Scientist: A helix tyrosine stands out at this site, ringed by greasy binder side chains on an otherwise rather acidic surface. It belongs to our target, a DUF1877 family protein from Alphaproteobacteria.

The target sequence: MGMVMYLRRATIADIARLQADPRGVPDFVFDDAAPEQDLVEFDKAWQALHFMLTGEAYGMGHALGIIAEETPMQSSDGIGSLEYSIVPPERMVTFDAALKSLDDGSLAQRYDPAAMAAQDVYLADSFLNEGPEALEYILQGVPALRRFAASCADAGCGAIRVLA

The starting 91-residue minibinder: MKKEVLKDKKNRINAARKYFKEILEESESEKNKELAKEALKEVKKAEKAYNKLKKSGKKIDIDILQALKKDFRFLKRIYFQMENAPPLEGF

Predicted structure:
Amino acid sequence: MGMVMYLRRATIADIARLQADPRGVPDFVFDDAAPEQDLVEFDKAWQALHFMLTGEAYGMGHALGIIAEETPMQSSDGIGSLEYSIVPPERMVTFDAALKSLDDGSLAQRYDPAAMAAQDVYLADSFLNEGPEALEYILQGVPALRRFAASCADAGCGAIRVLA
Amino acid sequence: MKKEVLKDKKNRINAARKYFKEILEESESEKNKELAKEALKEVKKAEKAYNKLKKSGKKIDIDILQALKKDFRFLKRIYFQMENAPPLEGF
């Protein structure tokens, strides 16, 4: 299955509703009527971006680690279910603050395909072969991620993190 | 990198086309057949965007990539709206 990591902005009420009935998660996450800025995803770059943000292939409780941090994933149930987890509002506040402290130039300087390959980051071999030219692809979602994080933090929202 | 991304998008478009075509032709559910018709229109849009991405030079055109991402999100929504649908593999 070709899996993509999505983050969908969710109010406290949304989170409570979805925890009470997880069958609603797919419709909530992929709702076409929701504002475009309320959903971010990173194509095949999600783990490379996570690595650049945190220094690790997987989450270890890092302030910048919301994309791929290790947390128990739950099933939305039913045939064709998806796996999801909850990012609480306080994590989005911490993430937004940390992301604001890391400018684009400083983030770009963390690009290290060899280090990514050493931790088996997805597509690391392709990054090694291309060197700096893959960097634009990896960072393509960062402007939207910054807006998403600020929006969640300002509104007191969390997020639904979905692997689908 | 562009080569890997193009292969991924082509594979996903082909998988989506096969899946929704089979639903349209074989499903007992009229709701699922109508959803599959809508999905196949979106597959055509994704194929057009894929062809533009393929032709856009050596770099990945990020705006075209975003359009493809929207197409795939729409297709996932359609999949999750279907009733008793076979599991989806490949997109």
């Amino acid at each position: 299955m070709g899996m993509v990591m999505y983050l969908r902005r969710a109010t406290i009420a949304d989170i409570a509703r979805l925890q009470a009935d997880p069958r609603g998660v797919p419709d909530f996450v992929f709702d076409d009527a929701a504002p475009e800025q309320d959903l971010v995803e990173f194509d095949k770059a999600w783990q490379a971006l996570h690595f650049m943000l945190t220094g690790e292939a997987y989450g270890m409780g890092h302030a910048l680690g919301i994309i791929a941090e290790e947390t128990p994933m739950q099933s939305s149930d039913g045939i064709g279910s998806l796996e999801y987890s909850i990012v609480p509002p306080e994590r989005m506040v911490t993430f937004d603050a940390a992301l604001k402290s890391l400018d684009d130039g400083s983030l770009a300087q963390r690009y290290d395909p060899a280090a990514m390959a050493a931790q088996d980051v997805y597509l690391a071999d392709s990054f090694l072969n291309e060197g700096p030219e893959a960097l634009e692809y990896i960072l393509q979602g960062v402007p939207a991620l910054r807006r998403f994080a600020a929006s969640c933090a300002d509104a007191g929202c969390g997020a639904i993190r979905v692997l689908a | 990198m562009k080569k890997e991304v193009l292969k991924d998008k082509k594979n996903r478009i082909n998988a989506a086309r096969k899946y929704f075509k089979e639903i349209l032709e074989e499903s007992e559910s009229e709701k699922n057949k109508e959803l599959a018709k809508e999905a196949l229109k979106e597959v055509k849009k994704a194929e057009k965007a894929y062809n533009k991405l393929k032709k856009s030079g050596k770099k990945i055109d990020i705006d075209i990539l975003q359009a493809l991402k929207k197409d795939f999100r729409f297709l996932k929504r359609i999949y999750f709206q279907m009733e008793n649908a076979p599991p989806l593999e490949g997109f």

Colleague: The structures here are model-generated, and every effect on binding is predicted from them rather than measured.

Scientist: Binder Phe80, on helix 3, rests against target Pro26, Phe30, Gly80 and Leu82. If built, would F80Y beat the starting design?

Colleague: Probably not; they are predicted to be even. Tyrosine keeps those partners and adds target Ser81, suggesting either ring fits. The start remains our baseline.

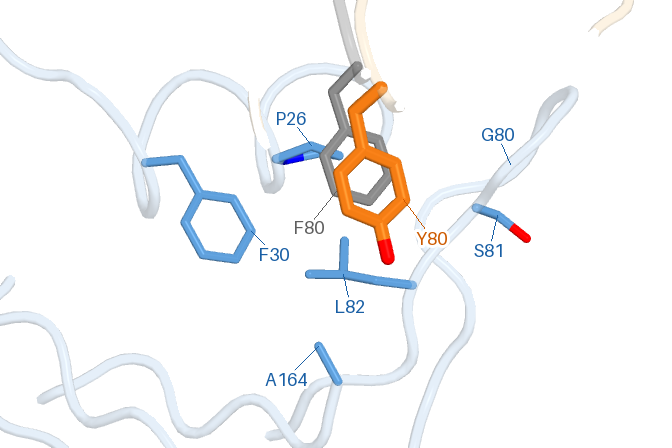
F80Y beside target Pro26, Phe30 and Leu82, with the old side chain gray, the new orange and target residues blue. Throughout, dashed lines are the polar contacts of just the one model drawn; the discussion ignores those that don't recur across predictions.

Scientist: Binder Met1 touches target Phe127, Glu130 and Tyr137, Gln66 hydrogen-bonds to target Gln140, and Tyr79 meets target Gly80. What would you expect from M1H/Q66L/Y79F?

Colleague: Expect roughly unchanged binding, so the baseline stays. His1 keeps only Tyr137, Leu66 has no steady partner, and Phe79 shifts to the target's Met1. The contacts don't explain why the losses cost so little.

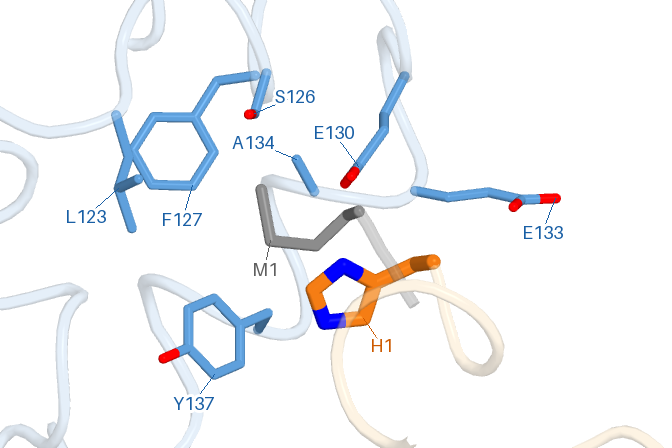
M1H with target Phe127, Glu130 and Tyr137.

Scientist: On binder helix 3, Lys70 lies against target Glu36. Does K70Y leave binding unchanged?

Colleague: Yes, essentially, in the prediction. Tyrosine finds no lasting partner, so that contact looks dispensable. Lys70 stays.

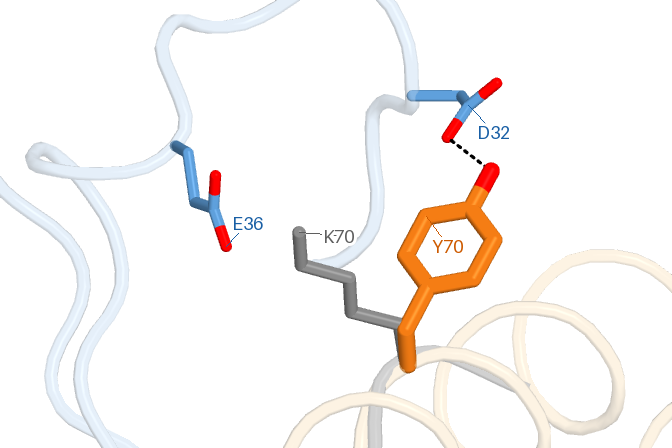
K70Y with target Asp32 and Glu36.

Scientist: M1F/I62V/R77K alters binder Met1 again, Ile62 beside target Gln140, and Arg77, which touches target Phe30 and Asp31 and pairs with Asp32. Could it tighten the hold?

Colleague: No, the modelled hold stays similar, and the mutant is dropped. Phe1 adds target Ser126 and Ala134, and Lys77 keeps the salt bridge. But Val62 only grazes Gln140 and binder Lys69 loses its polar bonds, so gains and losses may cancel.

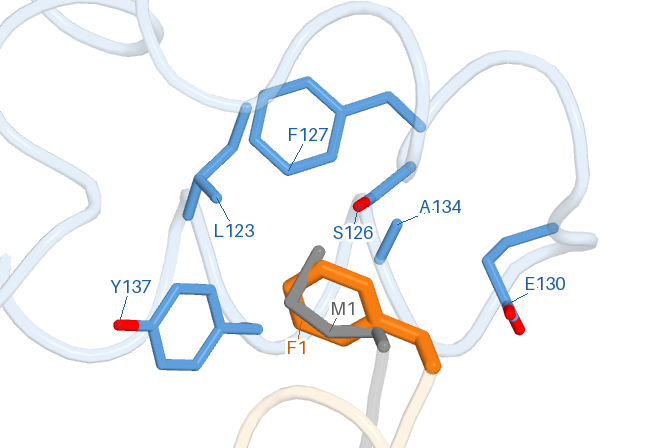
M1F with target Ser126, Phe127, Ala134 and Tyr137.

Scientist: Glu4, on binder helix 1, just brushes target Ser126. In what direction, if any, would E4F move binding?

Colleague: Upward, by prediction, making this the baseline. Phe4 settles against target Leu123. Covering that hydrophobic side chain probably helps, although binder Ile60, Ile62 and Leu65 lose contacts.

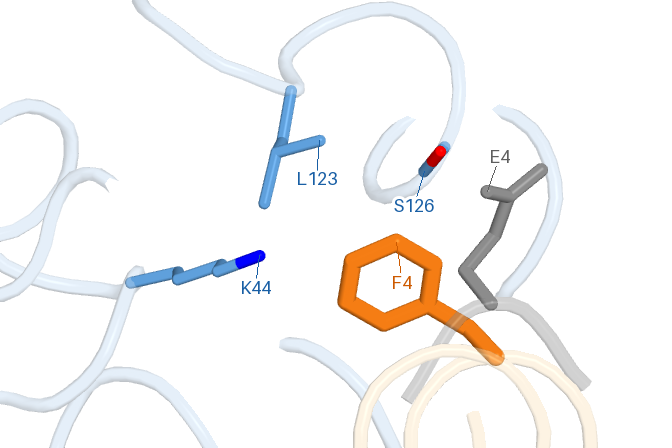
E4F with target Lys44, Leu123 and Ser126.

Scientist: Binder Arg77, on helix 3, now pairs with target Asp27 and Asp31 and leans on Phe30. What is your verdict on R77K alone?

Colleague: Neutral; predicted binding is flat, and the baseline stands. Lysine pairs with target Asp32 instead, so this acidic cluster seems to accept either positive side chain.

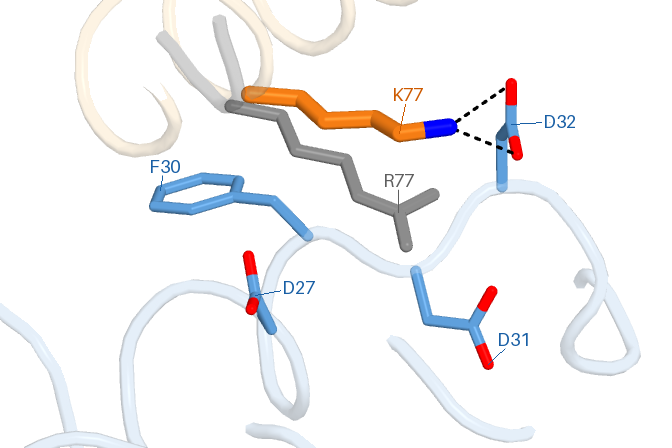
R77K with target Asp27, Phe30, Asp31 and Asp32.

Scientist: Glu89 sits in a binder loop without a steady target partner. Would E89D beat the baseline?

Colleague: Probably not; they come out even in the model, so Glu89 stays. Aspartate also lacks a partner and keeps the charge, which likely explains the tie.

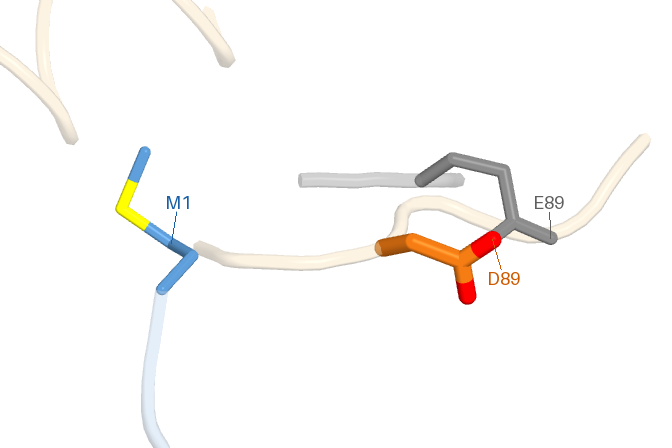
E89D with target Met1.

Scientist: Along binder helix 3, Lys69 touches target Glu41 and Asp43 and hydrogen-bonds to Gln140. Binder Arg73 lies on target Tyr6 and Leu39 and pairs with Glu36 and Glu41. Binder Lys76 meets target Phe30 and bonds to Tyr6 and the Ala164 backbone. What would you expect from K69Y/R73Q/K76E?

Colleague: Expect far weaker binding, so it is discarded. No reliable bound arrangement emerges. Removing three positive charges and adding a negative one probably suits this acidic surface poorly, but no single substitution can be blamed.

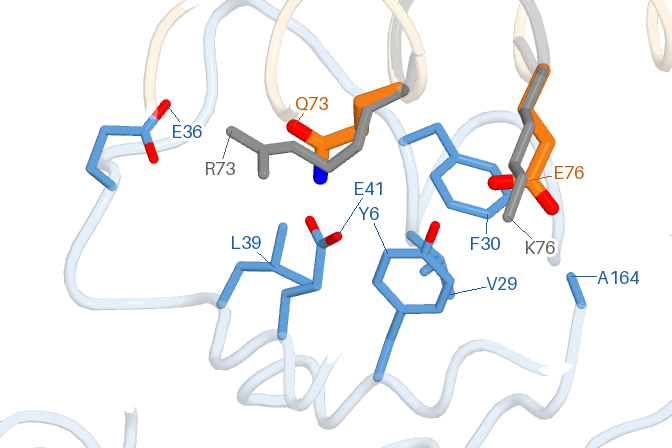
K76E and R73Q, laid onto the earlier design's pose, with target Tyr6, Phe30, Glu36 and Glu41.

Scientist: Binder Phe80 still nestles among target Pro26, Phe30, Gly80 and Leu82. Does F80N leave binding unchanged?

Colleague: No, predicted binding falls sharply, and the binder cannot be placed with confidence. Small, polar asparagine presumably fails to cover a hydrophobic patch that both aromatic rings fit. Phe80 stays.

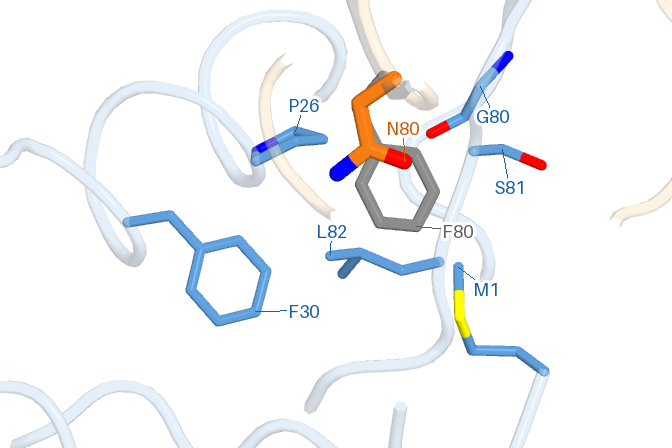
F80N with target Pro26, Phe30 and Leu82.

Scientist: Could R77A, replacing the binder arginine paired with target Asp27 and Asp31, give a tighter hold?

Colleague: No, a looser one is predicted, and it is set aside. Alanine still touches target Phe30 but cannot form salt bridges. Since lysine is tolerated, the missing charge is the likely cause.

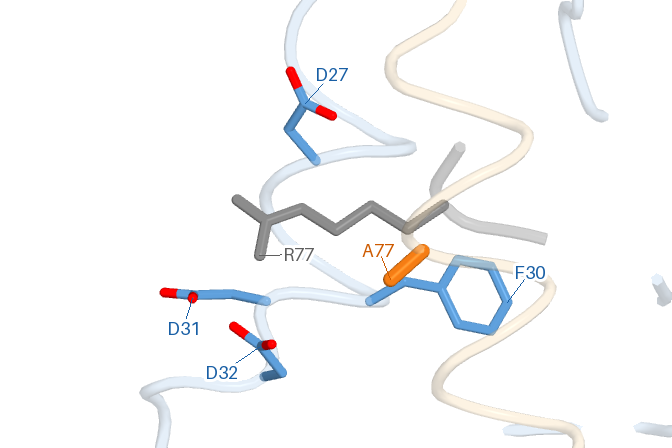
R77A with target Asp27, Phe30 and Asp31.

Scientist: I60L/R77K/N84D changes that arginine and two binder loop residues: Ile60, currently without a stable contact, and Asn84, against target Ile79. Which way, if any, would binding move?

Colleague: Upward, the model predicts, and all three join the baseline. Leu60 reaches target Tyr137, Lys77 pairs with target Asp32, and Asp84 stays against Ile79. Binder Ile62 and Leu65 also regain contacts. R77K alone is neutral, so better packing around Tyr137 is plausible, though I60L is not separated from N84D.

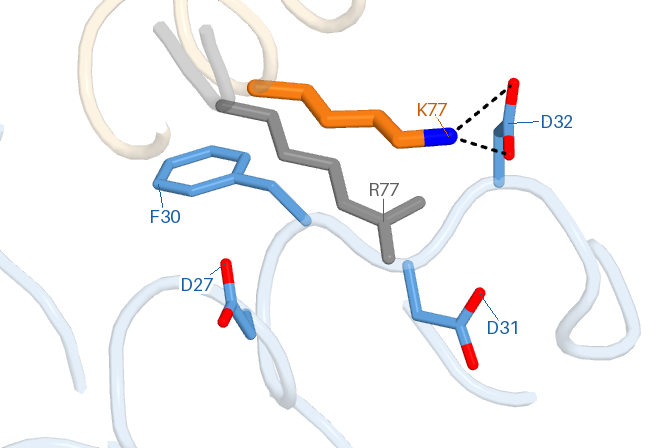
R77K with target Phe30, Asp31 and Asp32.

Scientist: Binder Lys70 now only skims target Glu36. What verdict would you give K70N?

Colleague: Unfavourable; computed binding goes down, so lysine remains. Asparagine skims Glu36 too, while binder Gln66, Arg73 and Asp84 lose contacts. The effect may be indirect: local contacts don't explain it, and uncharged tyrosine is tolerated in the starting design.

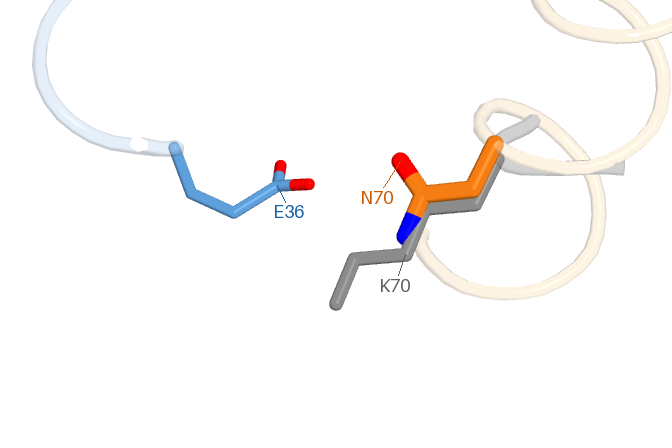
K70N with target Glu36.

Scientist: Binder Phe80 retains its patch around target Phe30. Built on this baseline, would F80Y come out ahead?

Colleague: Probably not; another tie is predicted, and phenylalanine stays. Tyrosine touches the same residues, so its hydroxyl apparently adds little.

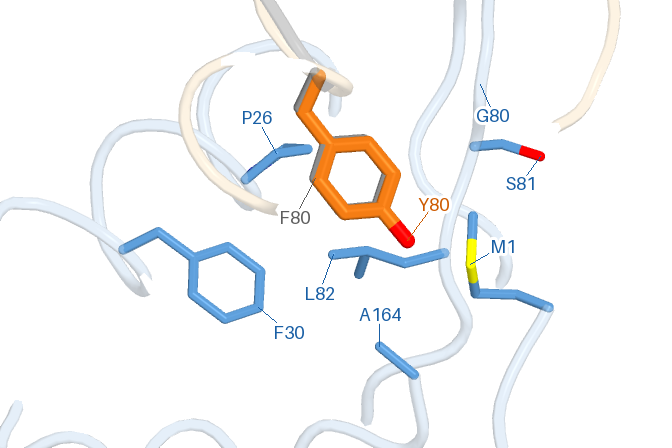
F80Y with target Pro26, Phe30, Gly80 and Leu82.

Scientist: Binder Met1 lies among target Phe127, Glu130, Ala134 and Tyr137, while binder Arg12 and Lys77 pair with target Asp43 and Asp32, respectively. What would you expect from M1D/R12P/K77A?

Colleague: Expect much weaker binding; the baseline holds. The model finds no trustworthy placement. Aspartate may be unwelcome beside aromatic rings and Glu130, proline may disrupt helix 1, and two salt-bridging side chains disappear. Their shares cannot be separated.

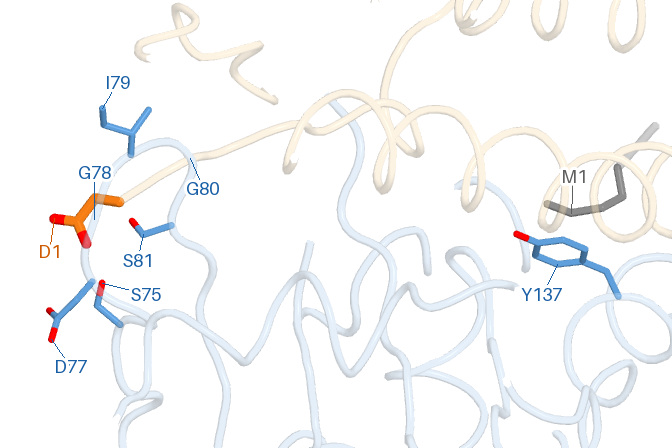
M1D with target Asp77, Ile79 and Tyr137.

Scientist: Binder Lys69 touches target Glu41 and Asp43 and hydrogen-bonds to Gln140. Does K69Q leave binding unchanged?

Colleague: No, predicted binding goes up, and the substitution is kept. Glutamine preserves those contacts, and binder Gln66 now bonds to the Gln140 backbone. Lysine forms no salt bridge in the preceding baseline, so a neutral amide may do the same job while being easier to bury.

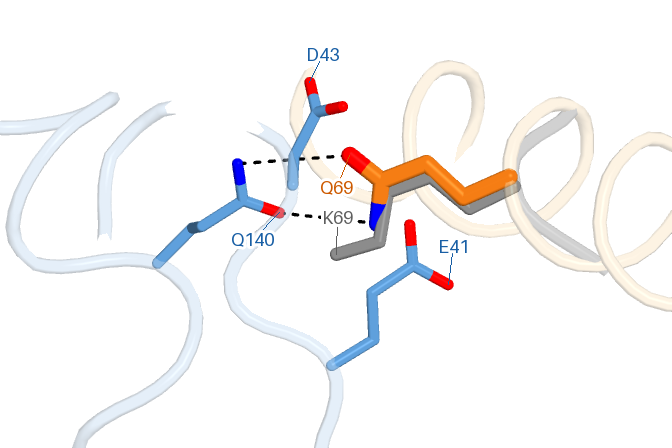
K69Q with target Glu41, Asp43 and Gln140.

Scientist: Which design is best overall?

Colleague: E4F/I60L/K69Q/R77K/N84D, which is predicted to bind far better than the start and has a confidently modelled interface.

Its sequence: MKKFVLKDKKNRINAARKYFKEILEESESEKNKELAKEALKEVKKAEKAYNKLKKSGKKLDIDILQALQKDFRFLKKIYFQMEDAPPLEGF

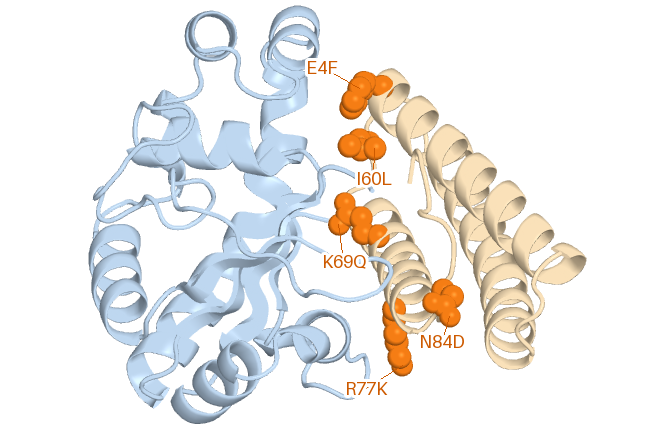
The final complex, with the target pale blue, the binder pale orange and side chains that differ from the start as orange spheres.

Scientist: So what does this target want from a binder?

Colleague: The predictions favour hydrophobic cover on two patches. At one, binder Phe4 meets target Leu123, while binder Met1, Val5, Leu60 and Leu65 surround target Tyr137. At the other, phenylalanine or tyrosine at binder position 80 covers target Pro26, Phe30 and Leu82.

Along binder helix 3, they favour glutamine over lysine at 69, and either lysine or arginine at 77, facing the target's aspartates. Binder Arg12, Arg73 and Lys76 supply further polar contacts, though their individual worth is untested.

They argue against asparagine at binder positions 70 or 80 and alanine at 77. On the evidence of combined substitutions only, they also discourage stripping positive charge from helix 3, or pairing an acidic first residue with proline in helix 1.